# Nanobody design against a T9SS sorting domain protein

The target is a T9SS type A sorting domain-containing protein from the Bacteroidota/Chlorobiota group.

Target sequence, possibly a single domain: MLSGDKIKFRATITDTSIFYNTAHYPDAGWVVMNVLPPILNVEEENLLSFYELAQNFPNPFNPTTKIKYQLPEPVFVTIKVYDVLGNEIETLVNEERDAGSYKIDFNGLELTSGIYYYRITAGNFSQTKKMILLK

Starting nanobody, numbered sequentially along the chain: QVQLVETGGGSVQAGDSLTLSCAASERIDSLNDIGWYRQVPGKEREPVAALSVFFDTTNYADSVEGRFTISRDNAKNTMYLRMSSLKPEDTAVYYCAASTKVLPRGEFEYWGQGTQVTVSS

A model of the two together, with the target as the first chain:
């Protein structure tokens, strides 16, 4: 059983079955359709993010900035910085972290002015943001 | 333990403005999240507005976006919900909420007892 609720919802001759292609399912005589990814069925009206990567501040920055992120549970976290060509510049986090709110100081003193990207990966969560270094 | 007390509810006409206040027994800047919820009798409590103290960002339910503003005054340990262009469907009991830490699914640890807002057409 999928823990995030592989929402089981059987498409039948009901109104929902009209909207679904009949796909092959375990054959209970019903067509079962996945309505939404289980882990993403959190109401979009949940006004607080469980996982979040914030835009760096200040942005543009010179030569330092802060990157904030939030984790709702213990998870292995990777945060890396890339240039516009996709080359990895630096790894900021590469370890298990408990639930909580975190802040990273990033120092671009050794970098040239330009556009950089930072990306978080934490379980199934992934997000990329752009930051601008202006020395 | 955080205690929350709402004030400022009342009866108003459609199109009016009203500001709710929520006094907290702890410093607002020591919290992680604060928010406002509302409930119509017989229905589930629904989120209205939230403010992440950690990120200093706000989010609103679609139904109130552009009309309501959540804010805070750290010196007074008070958060606010400024409601403008009120509609009869905004009639509900309004609750303030707070958390000291990150919780799953955006749950809140502490709740006020609520204040009634009634909007007549």
């Amino acid at each position: 059983m999928l823990s995030g609720d592989k929402i089981k919802f059987r498409a039948t001759i009901t109104d929902t079955s009209i909207f679904y292609n009949t796909a092959h399912y375990p054959d209970a005589g019903w067509v079962v359709m996945n309505v939404l990814p289980p882990i993403l069925n959190v109401e979009e009206e949940n006004l607080l993010s469980f996982y979040e990567l914030a835009q760096n501040f200040p942005n543009p920055f010179n030569p330092t900035t802060k990157i904030k992120y939030q984790l709702p549970e213990p998870v292995f976290v990777t945060i890396k910085v890339y240039d516009v060509l996709g080359n990895e510049i630096e790894t900021l986090v590469n370890e298990e972290r408990d639930a909580g709110s975190y802040k990273i100081d990033f120092n671009g003193l050794e970098l040239t002015s330009g556009i950089y990207y930072y990306r978080i990966t934490a379980g199934n969560f992934s997000q990329t943001k752009k930051m601008i270094l202006l020395k | 333990q955080v205690q929350l007390v709402e004030t400022g509810g009342g009866s108003v006409q459609a199109g009016d403005s009203l500001t709710l206040s929520c006094a907290a027994s702890e410093r607002i800047d020591s919290l992680n999240d604060i928010g406002w919820y509302r409930q119509v009798p017989g229905k589930e409590r629904e989120p209205v507005a939230a403010l992440s103290v950690f990120f200093d960002t706000t989010n609103y339910a679609d139904s109130v976006e552009g009309r309501f503003t959540i804010s805070r005054d750290n010196a007074k340990n008070t958060m606010y919900l400024r409601m403008s262009s009120l509609k009869p469907e905004d009639t509900a009991v309004y609750y303030c909420a707070a958390s000291t830490k990150v919780l799953p699914r955006g749950e809140f640890e502490y709740w006020g007892q609520g204040t009634q807002v009634t909007v007549s057409s």

All structures and binding changes here are computed predictions, not laboratory measurements.

## Step 1: Ala50Ile, Phe54Tyr, Phe55Arg

What do these CDR2 mutations do to the starting design, our first parent?

Prediction: The modelled interaction gets weaker, and no reliable pose emerges. In the parent, Ala50 sits against target Leu47 and Leu48, Phe54 against target Lys68, Ser101 and Tyr102, and Phe55 against target Glu52, Ala54 and Lys68 through Gln70. Extra bulk or polarity may disturb this packing, though no single mutation can be blamed.

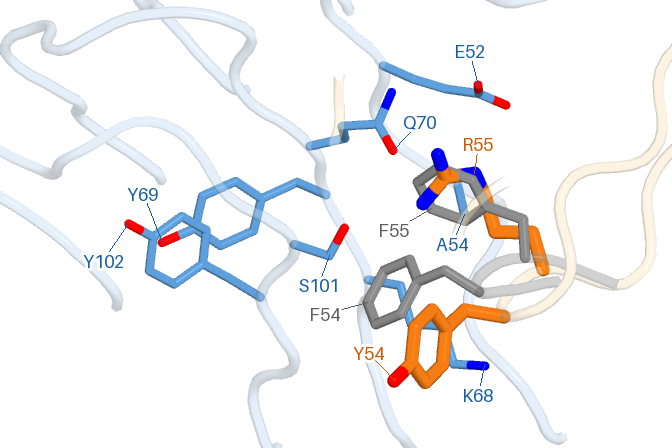
Phe55Arg and Phe54Tyr overlaid on the parent's pose, with old side chains gray, new ones orange and target residues, including Glu52, Lys68 and Tyr102, blue. Throughout, dashed lines are the polar contacts of just the one model drawn; only those that persist from model to model count as bonds in the text.

## Step 2: Thr57Arg, Val102Pro

What if CDR2 gains a charge and CDR3 a proline?

Prediction: Predicted binding is much stronger, and this variant becomes the parent. Thr57 had no lasting contact, whereas Arg57 forms a salt bridge with target Glu52. Pro102 keeps valine's contacts with target Gln70, Pro72 and Gly100 and adds Leu71, while binder Pro104 now rests on target Pro72. Charge pairing and a stiffer loop could both contribute.

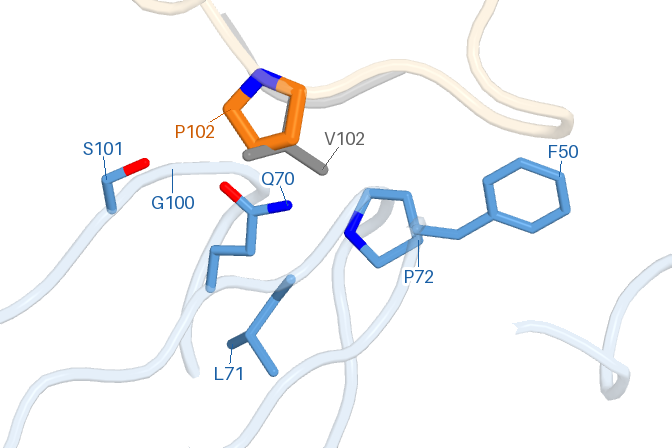
Val102Pro near target Gln70, Leu71, Pro72 and Gly100, with the old binder overlaid on the new pose.

## Step 3: Arg57Asn, Leu103Phe

How does the parent respond to an amide in CDR2 and a ring in CDR3?

Prediction: The modelled interaction weakens, so the parent stays. Short, neutral Asn57 only grazes target Glu52, and losing the salt bridge is the likely cost. Phe103, like leucine, merely brushes target Phe50 and Pro72. A backbone hydrogen bond gained between binder Arg105 and target Asn46 does not compensate.

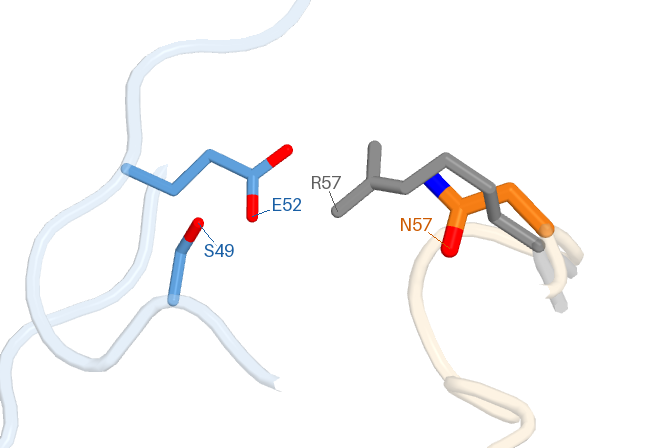
Arg57Asn beside target Ser49 and Glu52.

## Step 4: Arg57Thr, Arg105Pro

What follows from replacing one arginine in CDR2 and another in CDR3?

Prediction: Predicted binding is far weaker, with no dependable pose, and both mutations are dropped. Arg57 paired with target Glu52, and Arg105 lay against target Phe50. Threonine cannot form the salt bridge, but the starting design had a pose with Thr57, so proline's constraint on the CDR3 backbone may add to the loss.

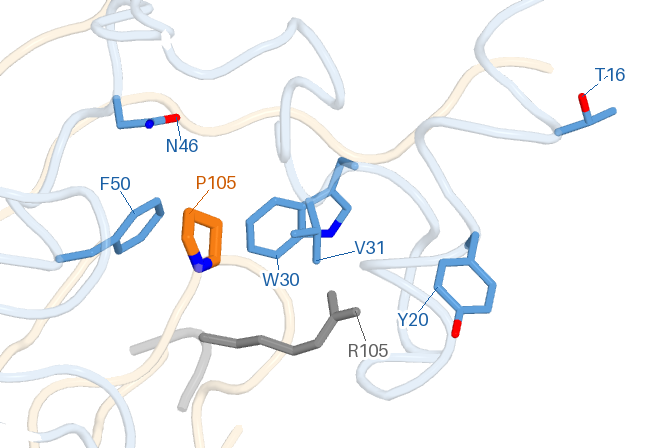
Arg105Pro with target residues including Asn46 and Phe50.

## Step 5: Leu31Phe, Leu103Trp, Glu107Arg

How do larger residues in CDR1 and CDR3 fare alongside a charge reversal?

Prediction: The result is weaker predicted binding, and the parent is kept. Binder positions 31 and 107 make no consistent contact before or after, and Trp103 only skims target Pro72. Meanwhile, binder Asn59 loses its hydrogen bond to the backbone of target Leu47, and binder Pro102 loses target Leu71 and Pro72. The new side chains seem to unsettle existing contacts while adding little.

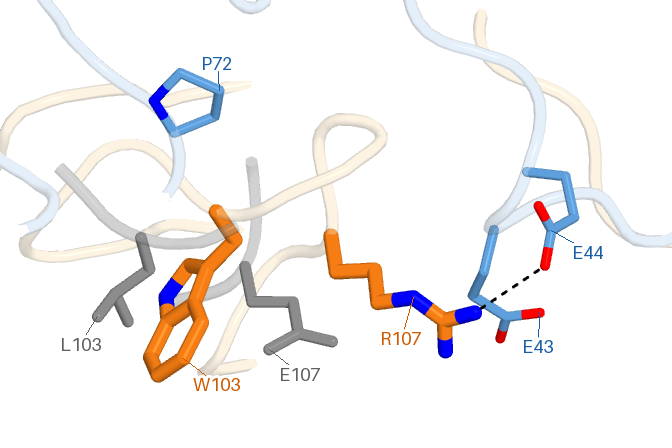
Leu103Trp and Glu107Arg with target Glu43, Glu44 and Pro72.

## Step 6: Leu31Phe, Leu103Trp, Pro104Arg

Suppose the same two aromatic residues come with an arginine at CDR3 position 104?

Prediction: The modelled interaction is weaker than the parent's, so nothing carries forward. Arg104 trades proline's packing on target Pro72 for a salt bridge with target Glu73, and binder Pro102 also loses Pro72. Phe31 remains unengaged, and Trp103 has only glancing contact with target Phe50 and Pro72. The new ion pair may not repay the lost packing.

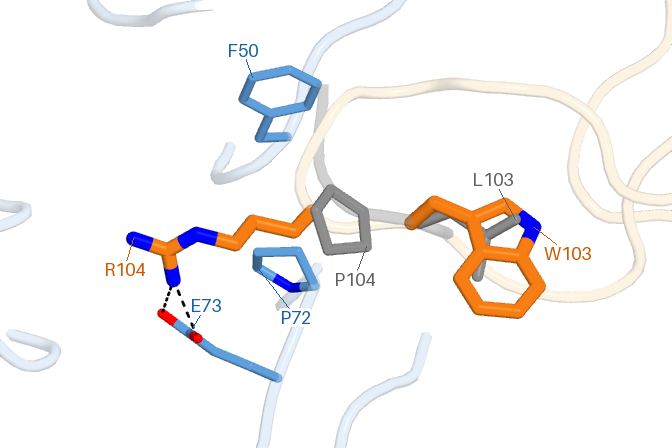
Pro104Arg and Leu103Trp near target Phe50, Pro72 and Glu73, with the old binder overlaid on the new pose.

## Step 7: Phe55Thr, Gly106Met

What happens when a CDR2 side chain shrinks and a CDR3 residue grows?

Prediction: Predicted binding is much weaker, the pose becomes uncertain, and the parent stands. Phe55 covered target Glu52, Ala54, Lys68 and Gln70, a span threonine is probably too small to fill. Gly106 lay just within reach of target Leu48 and Phe50, where methionine might crowd the surface or restrict the loop.

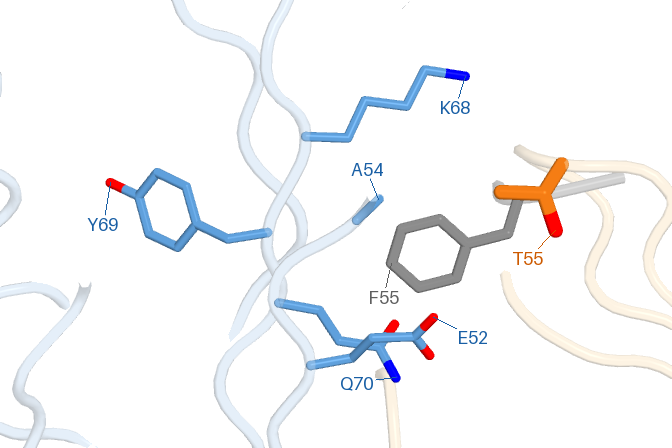
Phe55Thr overlaid on the parent's pose near target Glu52, Ala54, Lys68 and Gln70.

## Step 8: Phe54Val, Phe55Val, Pro104Leu

How do aliphatic replacements in CDR2 and CDR3 compare?

Prediction: The modelled interaction weakens sharply, leaving no trustworthy pose, and the variant is set aside. The two phenylalanines flanked target Lys68, and Pro104 rested on target Pro72. Valine is hydrophobic but lacks a broad, flat face, so shape may matter here, although the proline's removal clouds that inference.

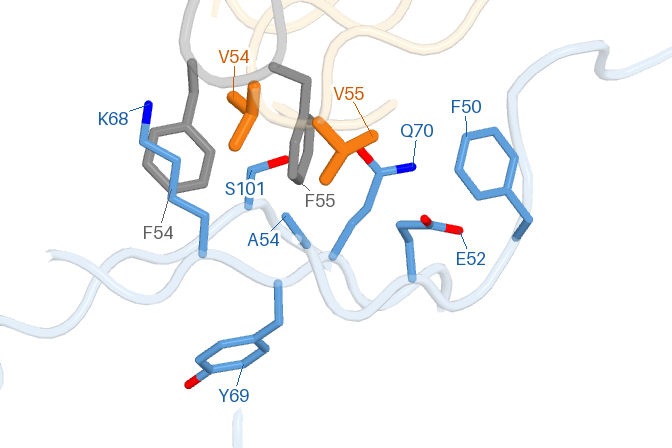
Phe55Val and Phe54Val with target residues including Glu52, Lys68, Gln70 and Ser101.

## Step 9: Asp33Trp, Phe108Ile

What about adding a ring to CDR1 while taking one from CDR3?

Prediction: Predicted binding becomes far weaker, with no settled pose, so the parent remains. Asp33 and Phe108 both pressed against target Leu48. Tryptophan is much larger than aspartate, and isoleucine is smaller than phenylalanine and branched, so the pair may spoil the fit around that leucine.

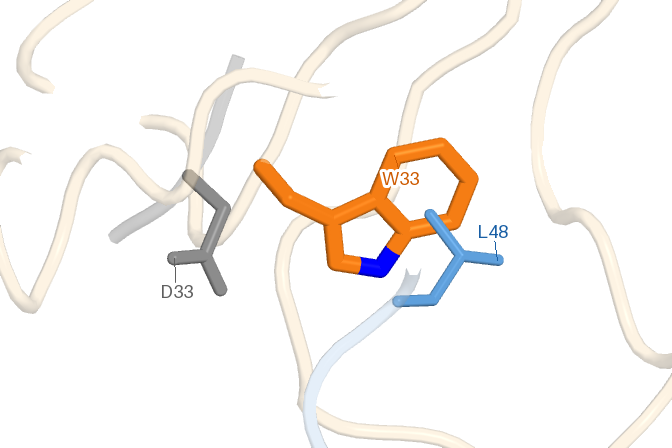
Asp33Trp beside target Leu48.

## Step 10: Leu103Trp, Pro104Arg, Glu107Arg

What do these three CDR3 mutations do together?

Prediction: The modelled interaction gets stronger, making this the new parent. The pose shifts, and Trp103 lies against target Ala99, where leucine had only brushed target Phe50 and Pro72. Arg104 packs against target Phe50 and Pro72, forms a backbone-to-backbone hydrogen bond with Pro72 and pairs with Glu73. Previously unengaged, position 107 now contacts target Leu48 and hydrogen-bonds to the backbone of Ser49. Arginine suits such sites because its long stem can pack while its tip makes polar bonds.

These gains apparently outweigh the loss of binder Asn32's hydrogen bond to target Gln70 and binder Pro102's contacts with target Leu71 and Pro72. Steps 5 and 6 each had only one of these arginines, but both also carried Leu31Phe. The arginines may cooperate, or Phe31 may have been harmful.

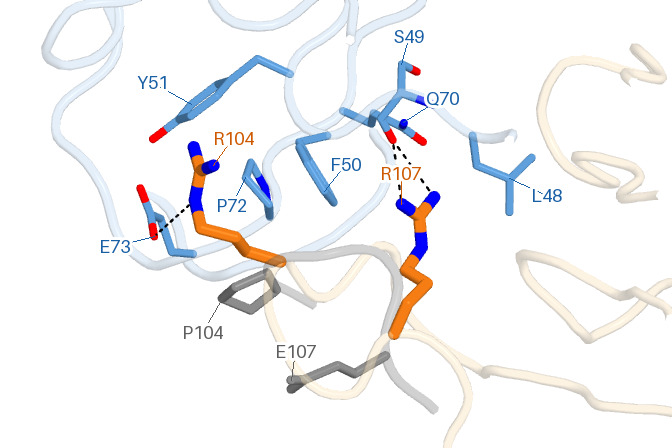
Pro104Arg and Glu107Arg with target residues including Leu48, Ser49, Phe50, Pro72 and Glu73.

## Step 11: Phe54Pro, Arg57Lys, Arg104Ser

How does this parent take two substitutions in CDR2 and one in CDR3?

Prediction: Predicted binding is much weaker, no convincing pose appears, and the parent is retained. Phe54 supplied both packing and a backbone hydrogen bond to target Lys68, and proline could disrupt either. Ser104 cannot form a salt bridge with target Glu73. Lys57 keeps the charge that paired with target Glu52, but its own effect cannot be separated.

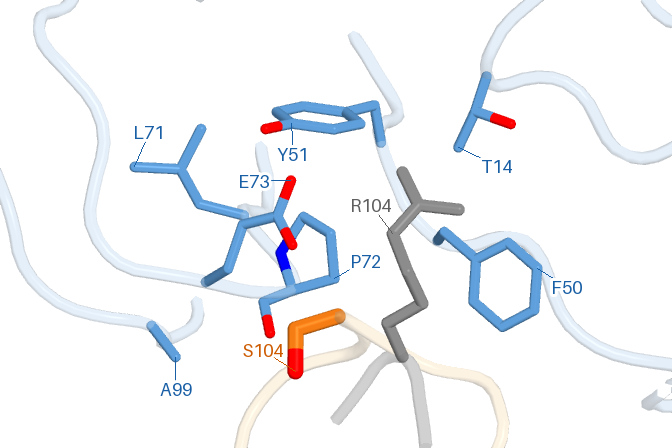
Arg104Ser overlaid on the parent's pose near target Phe50, Pro72 and Glu73.

## Step 12: Phe55Arg, Arg104Lys

What comes of putting arginine in CDR2 and lysine in CDR3?

Prediction: The modelled interaction gets far weaker and the pose is unresolved, so neither mutation is kept. Phe55 lay across target Glu52, Ala54 and Lys68 through Gln70. Arginine might complement Glu52, but it sacrifices the ring and brings positive charge near Lys68. Lys104 could in principle still pair with target Glu73, though it lacks arginine's flat tip.

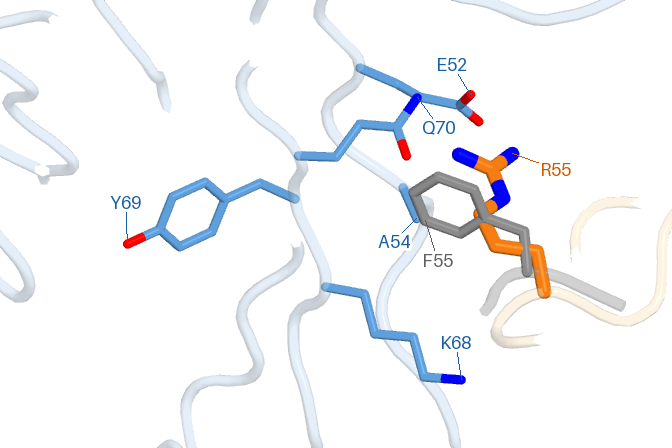
Phe55Arg overlaid on the parent's pose near target Glu52, Ala54, Lys68 and Gln70.

## Step 13: Leu51Tyr, Phe54Leu, Asn59Glu

Where do these three changes along CDR2 lead?

Prediction: They give much weaker predicted binding and no reliable pose, leaving the parent in place. Leu51 scarcely met target Leu48, while Phe54 packed against target Lys68, Ser101 and Tyr102. Asn59 hydrogen-bonded to the backbone of target Leu47. Glutamate cannot donate a hydrogen bond as that amide can, which is one plausible cost alongside the missing ring.

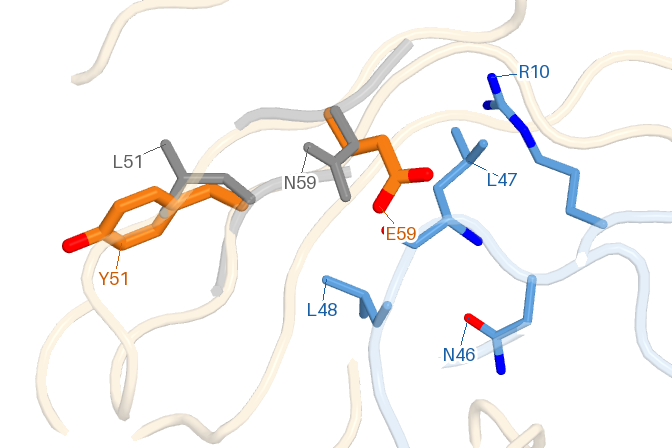
Asn59Glu and Leu51Tyr overlaid on the parent's pose near target Arg10, Asn46, Leu47 and Leu48.

## Step 14: Leu51Phe, Phe54Tyr, Pro102Asn

What if CDR2 takes two aromatic substitutions and CDR3 an asparagine?

Prediction: The modelled interaction is greatly weakened, without a credible pose, and the variant is discarded. Tyr54 preserves the ring that met target Lys68 but adds a hydroxyl, and Phe51 enlarges a residue at the fringe of target Leu48. Asn102 gives up the rigidity proline had against target Gln70 and Gly100. The contacts do not reveal which matters most.

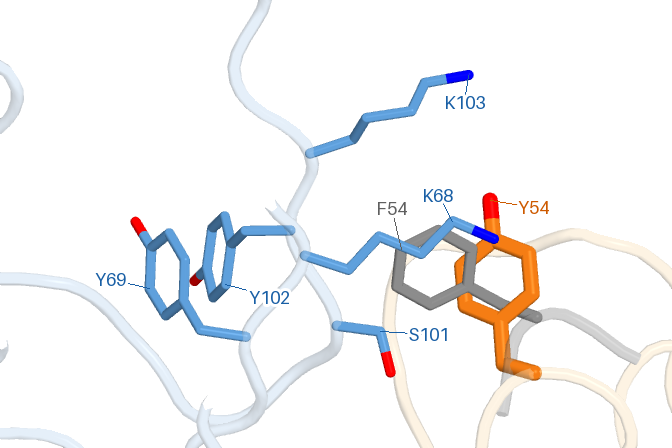
Phe54Tyr with target residues including Lys68, Ser101 and Tyr102.

## Step 15: Pro102Val, Phe108Tyr

How does CDR3 respond to its original valine plus one added hydroxyl?

Prediction: Predicted binding turns far weaker, with the pose in doubt, so the parent is unchanged. Pro102 contacted target Gln70 and Gly100, and Phe108 contacted target Leu48. Valine fitted the starting design, but the remodelled loop may depend on proline. Alternatively, tyrosine's polar tip may sit poorly near the leucine.

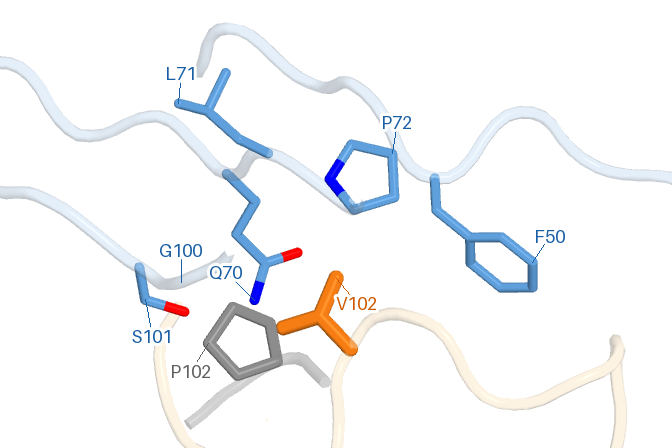
Pro102Val near target Gln70, Leu71, Pro72 and Gly100.

## Step 16: Asp33Val, Ala50Leu, Asn59Glu

What is the effect of two aliphatic substitutions and an acid across CDR1 and CDR2?

Prediction: The modelled interaction weakens greatly, no clear pose is found, and the parent is kept. Asp33, Ala50 and Asn59 together cradled target Leu47 and Leu48. Leucine at binder position 50 may overfill the space, as isoleucine may have in step 1, and Glu59 again removes the amide that bonded to target Leu47's backbone.

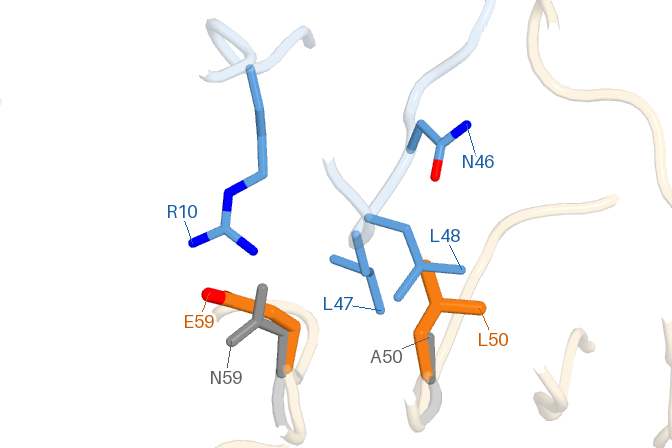
Asn59Glu and Ala50Leu overlaid on the parent's pose near target Arg10, Asn46, Leu47 and Leu48.

## The final design

The best design comes from step 10 and carries Thr57Arg, Val102Pro, Leu103Trp, Pro104Arg and Glu107Arg. Its predicted binding is much stronger than the starting design's, and its interface is modelled with confidence.

Final sequence: QVQLVETGGGSVQAGDSLTLSCAASERIDSLNDIGWYRQVPGKEREPVAALSVFFDRTNYADSVEGRFTISRDNAKNTMYLRMSSLKPEDTAVYYCAASTKPWRRGRFEYWGQGTQVTVSS

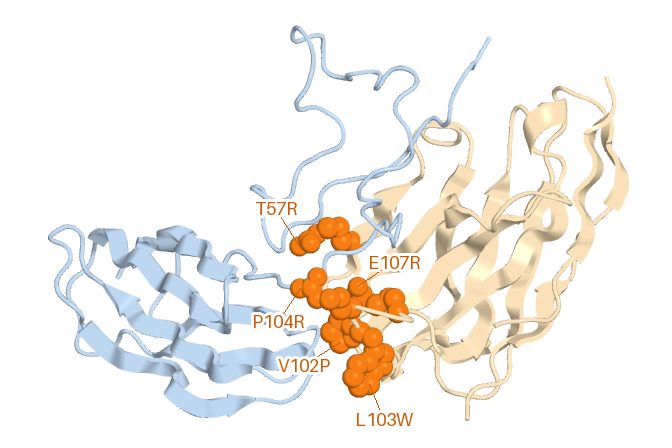
The whole final complex, with the target pale blue, the binder pale orange and side chains that differ from the start shown as orange spheres.

## What this target wants

Every step combined mutations, so preferences at individual positions remain inferences.

On the target's strands, the predictions favor binder Phe54 and Phe55 around target Lys68, with binder Pro102 against target Gln70 and Gly100 and binder Trp103 on nearby target Ala99. Around target Leu47 and Leu48, they favor a small residue at binder position 50, an amide at 59, and retention of Asp33 and Phe108.

They also favor long, basic side chains on the binder: Arg57 for target Glu52, Arg104 for target Phe50, Pro72 and Glu73, and Arg107 for target Leu48 and Ser49. The framework contributes too, with binder Pro47 against target Glu45 and Leu47, and binder Tyr60 and Asp62 engaging target Arg10.

The predictions argue against replacing either CDR2 phenylalanine, enlarging binder position 50 or placing an acid at 59. They also suggest judging CDR3 mutations as a set, since a residue that adds little in one combination can make several contacts in another.